The target is the ribosome-associated translation inhibitor RaiA, from Cytophagales: MQVIIKSVHFTAGSDLEKYATEKIERLKKFNDQIIRAHVTLSLESGSSPEKRSCEVLLSIPGEDPYLKKTASSFEEAINQAADALEKVLRRMKPR

The starting antibody Fv, numbered sequentially along each chain: VH: QVQLVQSGAEVKKPGASVKVSCKASGYGLDKRRQHWVRQAPGQGLEWMGRIPPFPNEAKYAPRLQDRVTMTRDTSTSTVYMELSSLRSEDTAVYYCASYLQDGAYWGQGTTVTVSS VL: DVVMTQSPLSLPVTLGQPASISCKSSQSPLNSNSSTYLNWFQQRPGQSPRRLIYQVSRRSPGVPDRFSGSGSGTDFTLKISRVEAEDVGVYYCLQLSYNLSLFGQGTRLEIK

This is the structural model for those sequences.
């Protein structure tokens, strides 16, 4: 699984990119057909308090799971996105 | 209720371009990939390409990739397919479609006729 | 590239009798423990296609239970237990890939 990270309105440090990559890569445990994850980390200025968001689009042959989480830190937004995507992936499994 | 409503029939001359629109209601274009599929008279379905929710990830059938462009306008909930350098063999019904596990939806089709 | 091959291409059937359509992929799925995104579509004369089956064997809402799908690996089958007049049309298998959507050539079902 390839993880592509984009930063909007800020420059992500290597530690943050590593954190995001490692958290999102764990999603492969729930679906081994994930080819790519597009992760967009955004600093949403102009709101009070200033918010940080994590958008994730997964590329799977028959599905494009997508969601956005907003939190006071990027790590928290990433965790919320990964947790939510895990639930989505579990519901997609065939019985 | 999901609907895909396409623009009306077109008659074009060889060498021209055609742009077909498909308006989606009942889901967001930022949430589902969209496909274009055509069917020449008496022939099977031919996949032309798809445009995913994220920009710059459109993929086209190799046979058409130099002539086809697919775009999206989320503000009007509309996807477009443009086919350039038309030939008589491009005469077909053109469908927009979205087919994922949670639902499969097709537009009504747009007849494009290429004749001199 | 992956090719989906249907057989037969023409299928005349007597009303009330069973029908069976084969779809074969030229390549195996990427992973044997993964979901198989194999669909079956029906196109009635003059209409847009509609989905009958998704994920090999799951019926779409509103599809009669006389339609069933099965298969694994590279070999898939659509069955109609008792053919009715409204079943006339062309049937397509479709294998979903992230990059491509791979249609079979179609099977024309007709009443004898």
């Amino acid at each position: 699984m390839q993880v592509i990270i984009k930063s909007v309105h800020f420059t992500a440090g290597s530690d943050l990119e590593k954190y995001a990559t490692e958290k999102i890569e764990r999603l492969k445990k729930f679906n081994d057909q994930i080819i790519r994850a597009h992760v967009t980390l955004s600093l949403e200025s102009g709101s009070s308090p200033e918010k940080r968001s994590c958008e994730v689009l997964l590329s799977i042959p028959g599905e494009d799971p997508y969601l956005k989480k907003t939190a006071s830190s990027f790590e928290e937004a990433i965790n919320q996105a990964a947790d939510a995507l895990e639930k989505v992936l579990r519901r997609m499994k065939p019985r | 209720q999901v609907q895909l409503v396409q623009s009306g029939a077109e008659v074009k001359k060889p060498g021209a371009s055609v742009k077909v629109s498909c308006k989606a209601s009942g889901y967001g274009l930022d949430k589902r990939r969209q496909h274009w599929v055509r069917q020449a008279p008496g022939q099977g379905l031919e996949w032309m390409g798809r445009i995913p929710p994220f920009p710059n990830e459109a993929k086209y059938a190799p046979r058409l990739q130099d002539r086809v462009t697919m775009t999206r306008d989320t503000s009007t909930s509309t996807v477009y397919m443009e086919l350039s350098s038309l030939r008589s063999e491009d005469t077909a019904v053109y469908y927009c479609a979205s087919y994922l596990q949670d639902g499969a939806y097709w537009g009504q089709g747009t007849t494009v006729t290429v004749s001199s | 590239d992956v090719v989906m091959t249907q057989s037969p291409l023409s299928l005349p059937v007597t009303l009330g009798q069973p029908a069976s359509i084969s779809c074969k992929s030229s390549q195996s799925p990427l992973n044997s423990n993964s979901s198989t995104y194999l669909n079956w579509f029906q196109q009635r004369p003059g209409q847009s296609p509609r989905r009958l089956i998704y994920q090999v064997s799951r019926r779409s809402p509103g599809v009669p239970d006389r339609f069933s799908g099965s298969g694994s690996g590279t070999d898939f089958t659509l069955k109609i237990s008792r053919v009715e007049a409204e079943d006339v049309g062309v049937y397509y298998c479709l294998q979903l890939s992230y990059n491509l959507s791979l249609f079979g050539q179609g099977t024309r079902l007709e009443i004898k």

Every structure and binding effect here is computed, and none has been measured.

## Candidate 1: heavy-chain Asp30

Consider glutamate in place of heavy-chain Asp30. Relative to the starting design, predicted affinity is essentially unchanged. The aspartate only grazes target Tyr66, and the longer glutamate finds no lasting partner, so little seems to be at stake. We keep the aspartate.

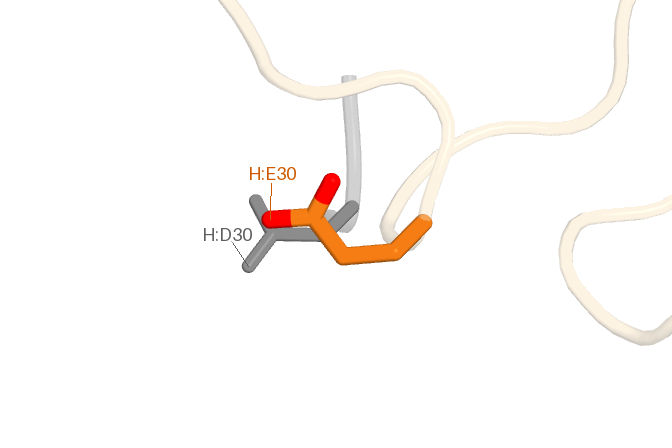
Glutamate (orange) replaces heavy-chain Asp30 (gray), with no target residue (otherwise blue) near enough to draw. Only one of the repeated predictions is pictured each time, with dashes for its possible hydrogen bonds; the text counts only contacts that most of the models share.

## Candidate 2: light-chain Ser35

Here's my read on aspartate in place of light-chain Ser35: a loss in predicted affinity. The serine's backbone hydrogen-bonds to target Gln33. The variant cannot be placed reliably, so repulsion from nearby target Asp32 is only a guess. Serine stays.

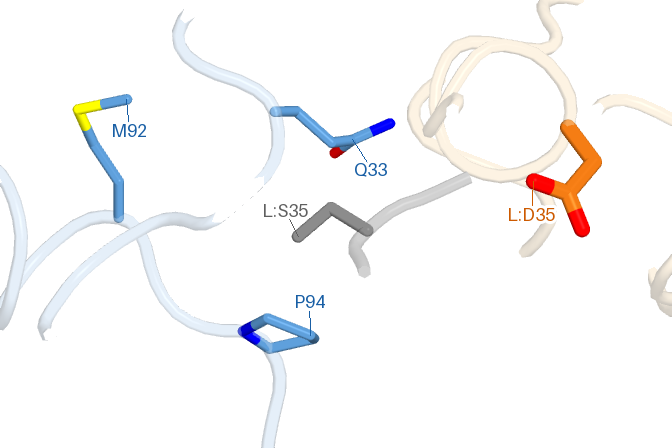
Aspartate replaces light-chain Ser35, overlaid on the earlier pose beside target Gln33, Met92 and Pro94.

## Candidate 3: both chains

With asparagine in place of both heavy-chain Asp30 and light-chain Tyr37, and arginine in place of light-chain Tyr98, predicted binding falls sharply. Tyr37 lies against target residues Ile60 through Glu63 and hydrogen-bonds to that glutamate, while Tyr98 rests on target Ile35 and Ser59. Losing two broad rings plausibly hurts, but the new pose is uncertain and we cannot divide the blame. We keep none of these mutations.

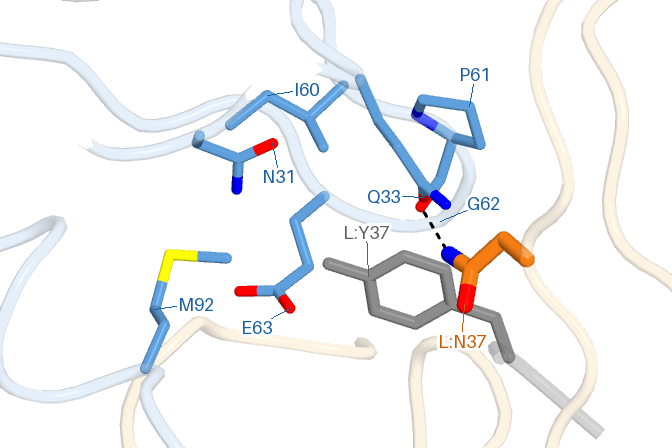
Asparagine replaces light-chain Tyr37 near target Ile60, Pro61, Gly62 and Glu63.

## Candidate 4: light-chain Tyr98

Relative to the best design so far, asparagine in place of light-chain Tyr98 is predicted to disfavor complex formation. No dependable pose emerges, but a small polar amide probably cannot cover target Ile35 and Ser59 as the ring does. Tyrosine stays.

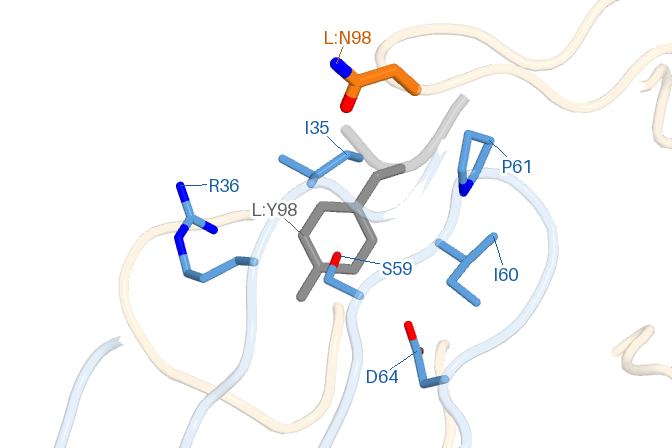
Asparagine replaces light-chain Tyr98 near target Ile35, Arg36 and Ser59.

## Candidate 5: light-chain Asn31

I'd call valine in place of light-chain Asn31 neutral for predicted binding. Valine gives up the asparagine's hydrogen bond and packing with target Asp32, while heavy-chain Leu100 gains contact with target Asp64. The changes may offset each other, or the bond may be worth little. We keep asparagine.

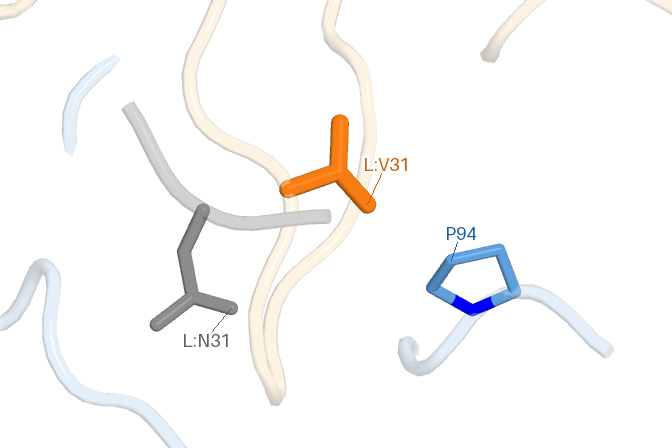
Valine replaces light-chain Asn31 near target Pro94, with the old binder overlaid on the new pose.

## Candidate 6: heavy-chain Arg33

Consider asparagine in place of heavy-chain Arg33. Predicted affinity is lowered. The arginine forms a salt bridge with target Asp64 and hydrogen-bonds to the backbone of target Ile60, Pro61 and Glu63. The variant's placement is unclear, but asparagine presumably lacks the reach and charge for that job. Arginine stays.

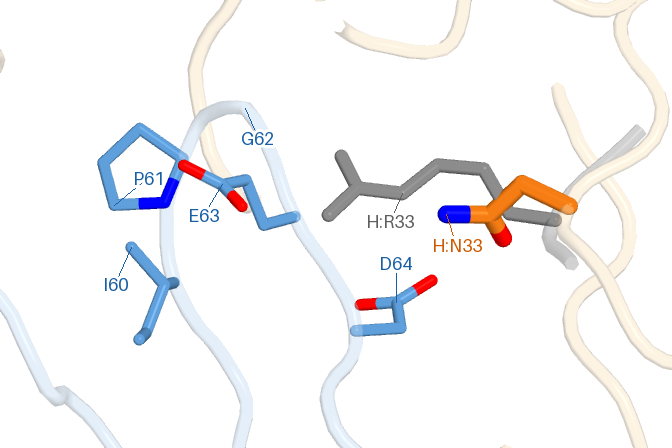
Asparagine replaces heavy-chain Arg33, overlaid on the earlier pose beside target Ile60 through Asp64.

## Candidate 7: heavy-chain Gln34

My read on arginine in place of heavy-chain Gln34 is a gain in predicted affinity. Neither residue holds a steady contact with the target. Elsewhere, heavy-chain Pro55 now meets target His38, and heavy-chain Asn56 hydrogen-bonds to target Ser59. Meanwhile, heavy-chain Phe54 leaves target His38 and Leu57, and heavy-chain Glu57 loses its salt bridge to target Arg36.

That mixed exchange doesn't explain the gain, though an indirect effect on loop shape is possible. We carry Arg34 forward.

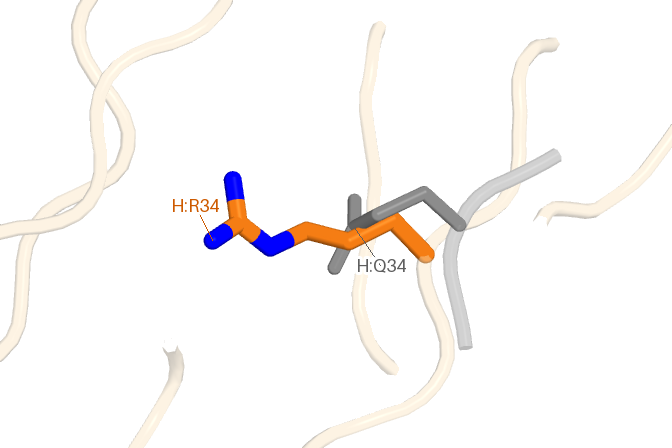
Arginine replaces heavy-chain Gln34, with no target residue near enough to draw.

## Candidate 8: light-chain Tyr98

With isoleucine in place of light-chain Tyr98, modeled binding falls. The tyrosine now touches target Ile35, Ser59 and Pro61 and hydrogen-bonds to target Arg36. We have no trustworthy pose for isoleucine, but hydrophobicity alone appears insufficient here. Tyrosine stays again.

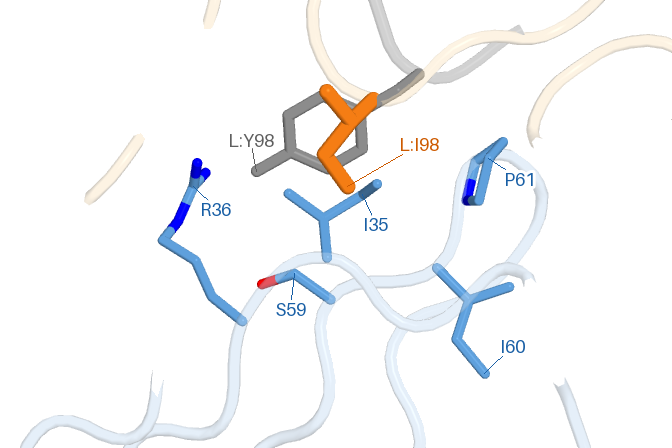
Isoleucine replaces light-chain Tyr98 near target Ile35, Arg36, Ser59 and Pro61.

## Candidate 9: both chains

Now take isoleucine in place of heavy-chain Pro55, phenylalanine in place of heavy-chain Tyr99, and arginine in place of light-chain Thr36. Relative to the best design so far, they are predicted to favor complex formation.

Where threonine has no regular partner, the arginine forms a salt bridge with target Asp32, hydrogen-bonds to target Gln33 and touches target Pro94. The isoleucine keeps proline's contact with target His38 and adds target Leu57. The phenylalanine, like the tyrosine, only brushes target Gly62.

Heavy-chain Phe54 also picks up target Leu57 and Tyr66, and heavy-chain Glu57 recovers its salt bridge, though heavy-chain Pro53 and Asn56 lose contacts. Charge pairing and hydrophobic packing could both help, but no mutation is isolated. All three go forward.

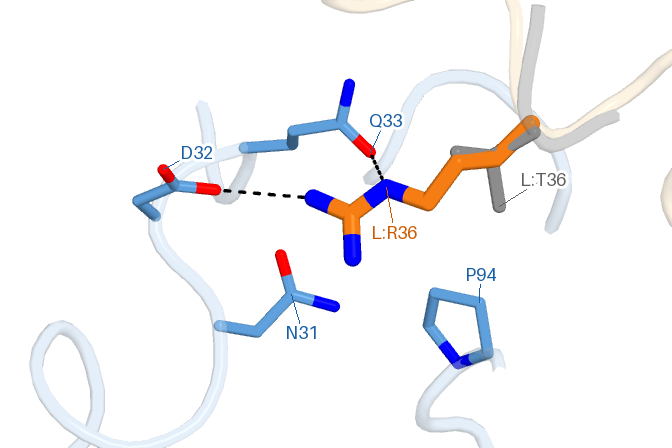
Arginine replaces light-chain Thr36 near target Asp32, Gln33 and Pro94.

## Candidate 10: heavy-chain Pro52

I'd call valine in place of heavy-chain Pro52 a big winner for predicted binding. Proline hardly reaches target Asp64, whereas valine sits against both it and target Leu57. Heavy-chain Lys31 gains a salt bridge to target Glu55 and contact with target Tyr66, and heavy-chain Arg32 hydrogen-bonds to the backbone of target Asp64. In exchange, heavy-chain Arg33 loses its bond to the backbone of target Glu63, and heavy-chain Pro53 and Ile55 lose some packing.

My inference is that a branched hydrophobic residue, free of proline's ring constraint, lets neighboring loops settle better. We carry valine forward.

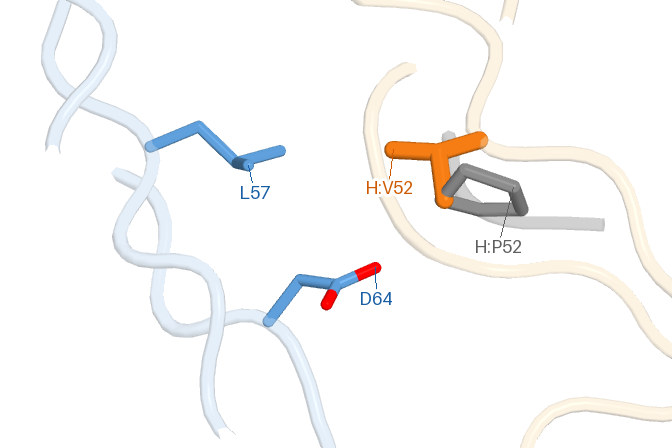
Valine replaces heavy-chain Pro52 near target Leu57 and Asp64.

## Candidate 11: light-chain Arg58

Consider aspartate in place of light-chain Arg58. Expected affinity is neither raised nor lowered appreciably. Arginine's hydrogen bonds to the backbone of target Arg91 and Lys93 disappear, and aspartate makes no steady contact. Light-chain Gln55 gains a bond to the backbone of target Met92. We keep arginine.

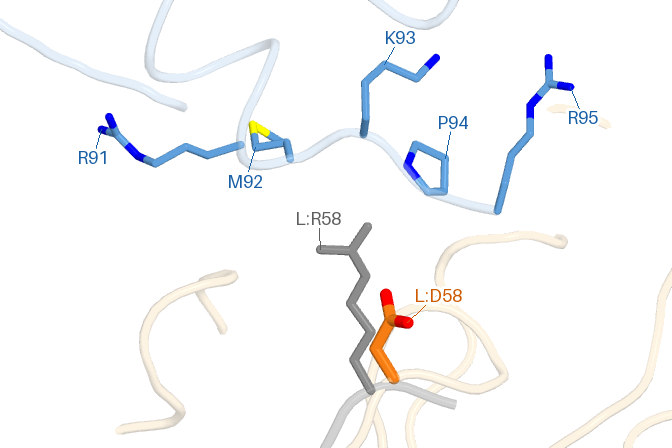
Aspartate replaces light-chain Arg58 near target Arg91 through Arg95.

## Candidate 12: light-chain Arg58

Here's my read on glycine in place of light-chain Arg58: no real difference in predicted affinity. The same bonds vanish, and glycine merely skims target Pro94. Since both replacements are tolerated, those bonds near the target's end probably contribute little. The design stays as it is.

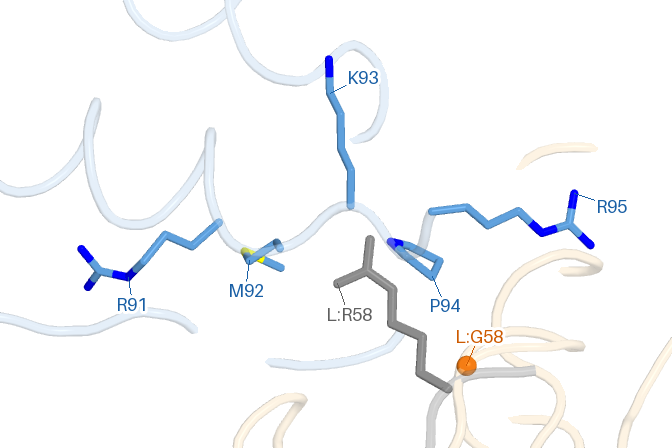
Glycine replaces light-chain Arg58 near target Arg91 through Arg95.

## Candidate 13: both chains

With asparagine in place of heavy-chain Leu100, lysine in place of light-chain Asn33, and proline in place of light-chain Leu96, computed binding stays about level. Position 100 still just grazes target Glu63, and position 96 still rests on target Gly62. The lysine still touches target Gln33, now hydrogen-bonding through its own backbone. Heavy-chain Gln101 adds contacts with target Val88, Arg91 and Met92, without evident net benefit. We adopt none of these.

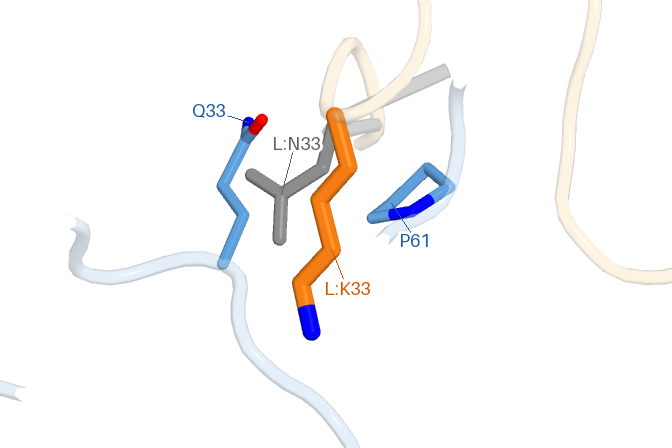
Lysine replaces light-chain Asn33 near target Gln33 and Pro61.

## Candidate 14: both chains

Take proline in place of heavy-chain Arg33, methionine in place of light-chain Asn33, and tryptophan in place of light-chain Tyr98. Relative to the best design so far, they are predicted to strongly disfavor complex formation.

Proline still touches target Asp64 but loses arginine's salt bridge and hydrogen bonds. Methionine meets target Gln33 without asparagine's hydrogen bond. Tryptophan covers target Ile35 and Pro61, but the bonds to target Arg36 and the Pro61 backbone are gone. Heavy-chain Val52 and light-chain Tyr37 also lose some packing. The missing polar network is a likely cause, though we cannot single out one mutation. We discard all three.

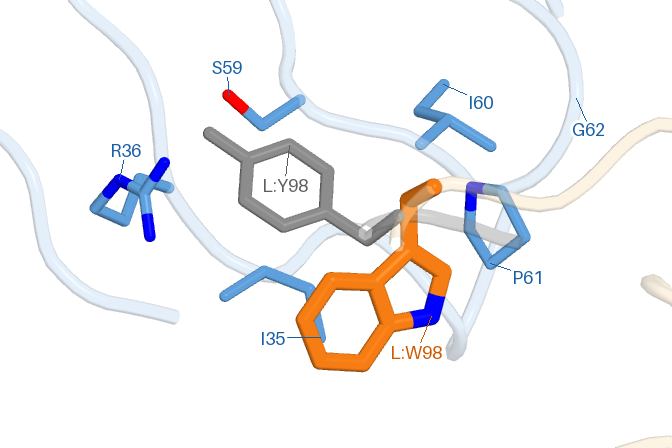
Tryptophan replaces light-chain Tyr98 near target Ile35, Arg36 and Pro61.

## Candidate 15: heavy-chain Tyr27

I'd call glutamate in place of heavy-chain Tyr27 neutral for modeled binding. Tyrosine hydrogen-bonds to the backbone of target Lys68, and glutamate makes no lasting contact, so that bond looks dispensable. Tyrosine stays.

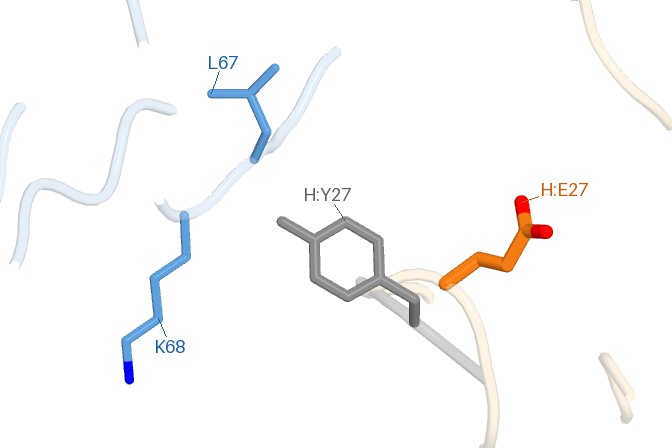
Glutamate replaces heavy-chain Tyr27 near target Leu67 and Lys68.

## Candidate 16: light-chain Arg36

Consider leucine in place of light-chain Arg36. Predicted affinity is about the same. Leucine keeps the packing against target Gln33 but loses the salt bridge to target Asp32, while light-chain Gln55 gains a hydrogen bond to the backbone of target Met92. That cautions us against crediting the salt bridge for candidate 9. We keep arginine.

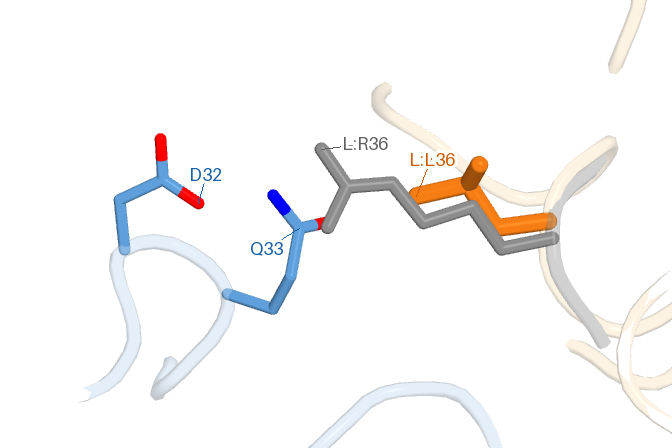
Leucine replaces light-chain Arg36 near target Asp32 and Gln33.

## What this target wants

The best design overall carries heavy-chain Arg34, Val52, Ile55 and Phe99 with light-chain Arg36, and is predicted to bind far better than the start: VH: QVQLVQSGAEVKKPGASVKVSCKASGYGLDKRRRHWVRQAPGQGLEWMGRIVPFINEAKYAPRLQDRVTMTRDTSTSTVYMELSSLRSEDTAVYYCASFLQDGAYWGQGTTVTVSS VL: DVVMTQSPLSLPVTLGQPASISCKSSQSPLNSNSSRYLNWFQQRPGQSPRRLIYQVSRRSPGVPDRFSGSGSGTDFTLKISRVEAEDVGVYYCLQLSYNLSLFGQGTRLEIK

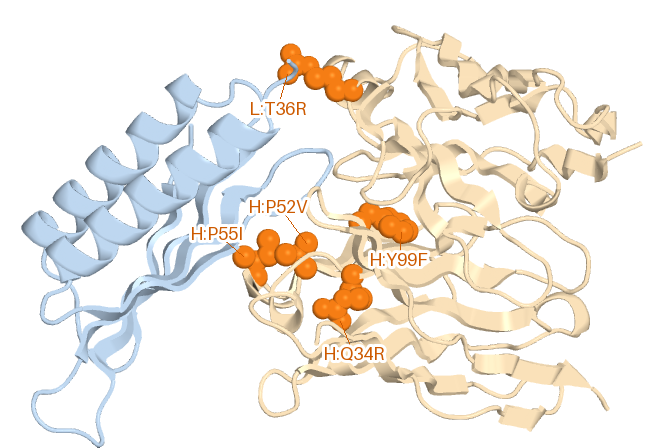
The final complex shows the target in pale blue, the binder in pale orange and the mutated side chains as orange spheres.

The predictions favor a firm hold on the target's Ile60 to Asp64 loop. That suggests a long, positive arginine at heavy-chain 33 and tyrosine at light-chain 98, for both packing and hydrogen bonding. Light-chain Tyr37 probably helps too, though it is never tested alone.

Over target His38, Leu57 and Tyr66, they favor hydrophobic side chains: heavy-chain Val52 most clearly, accompanied by Phe54 and Ile55. They also favor arginine at heavy-chain 34, apparently for an indirect reason.

Heavy-chain 27 and light-chain 31, 36 and 58 tolerate the replacements tried, despite losing polar contacts. What the predictions advise against is aspartate at light-chain 35, a short, uncharged residue at heavy-chain 33, and giving up the tyrosine at light-chain 98.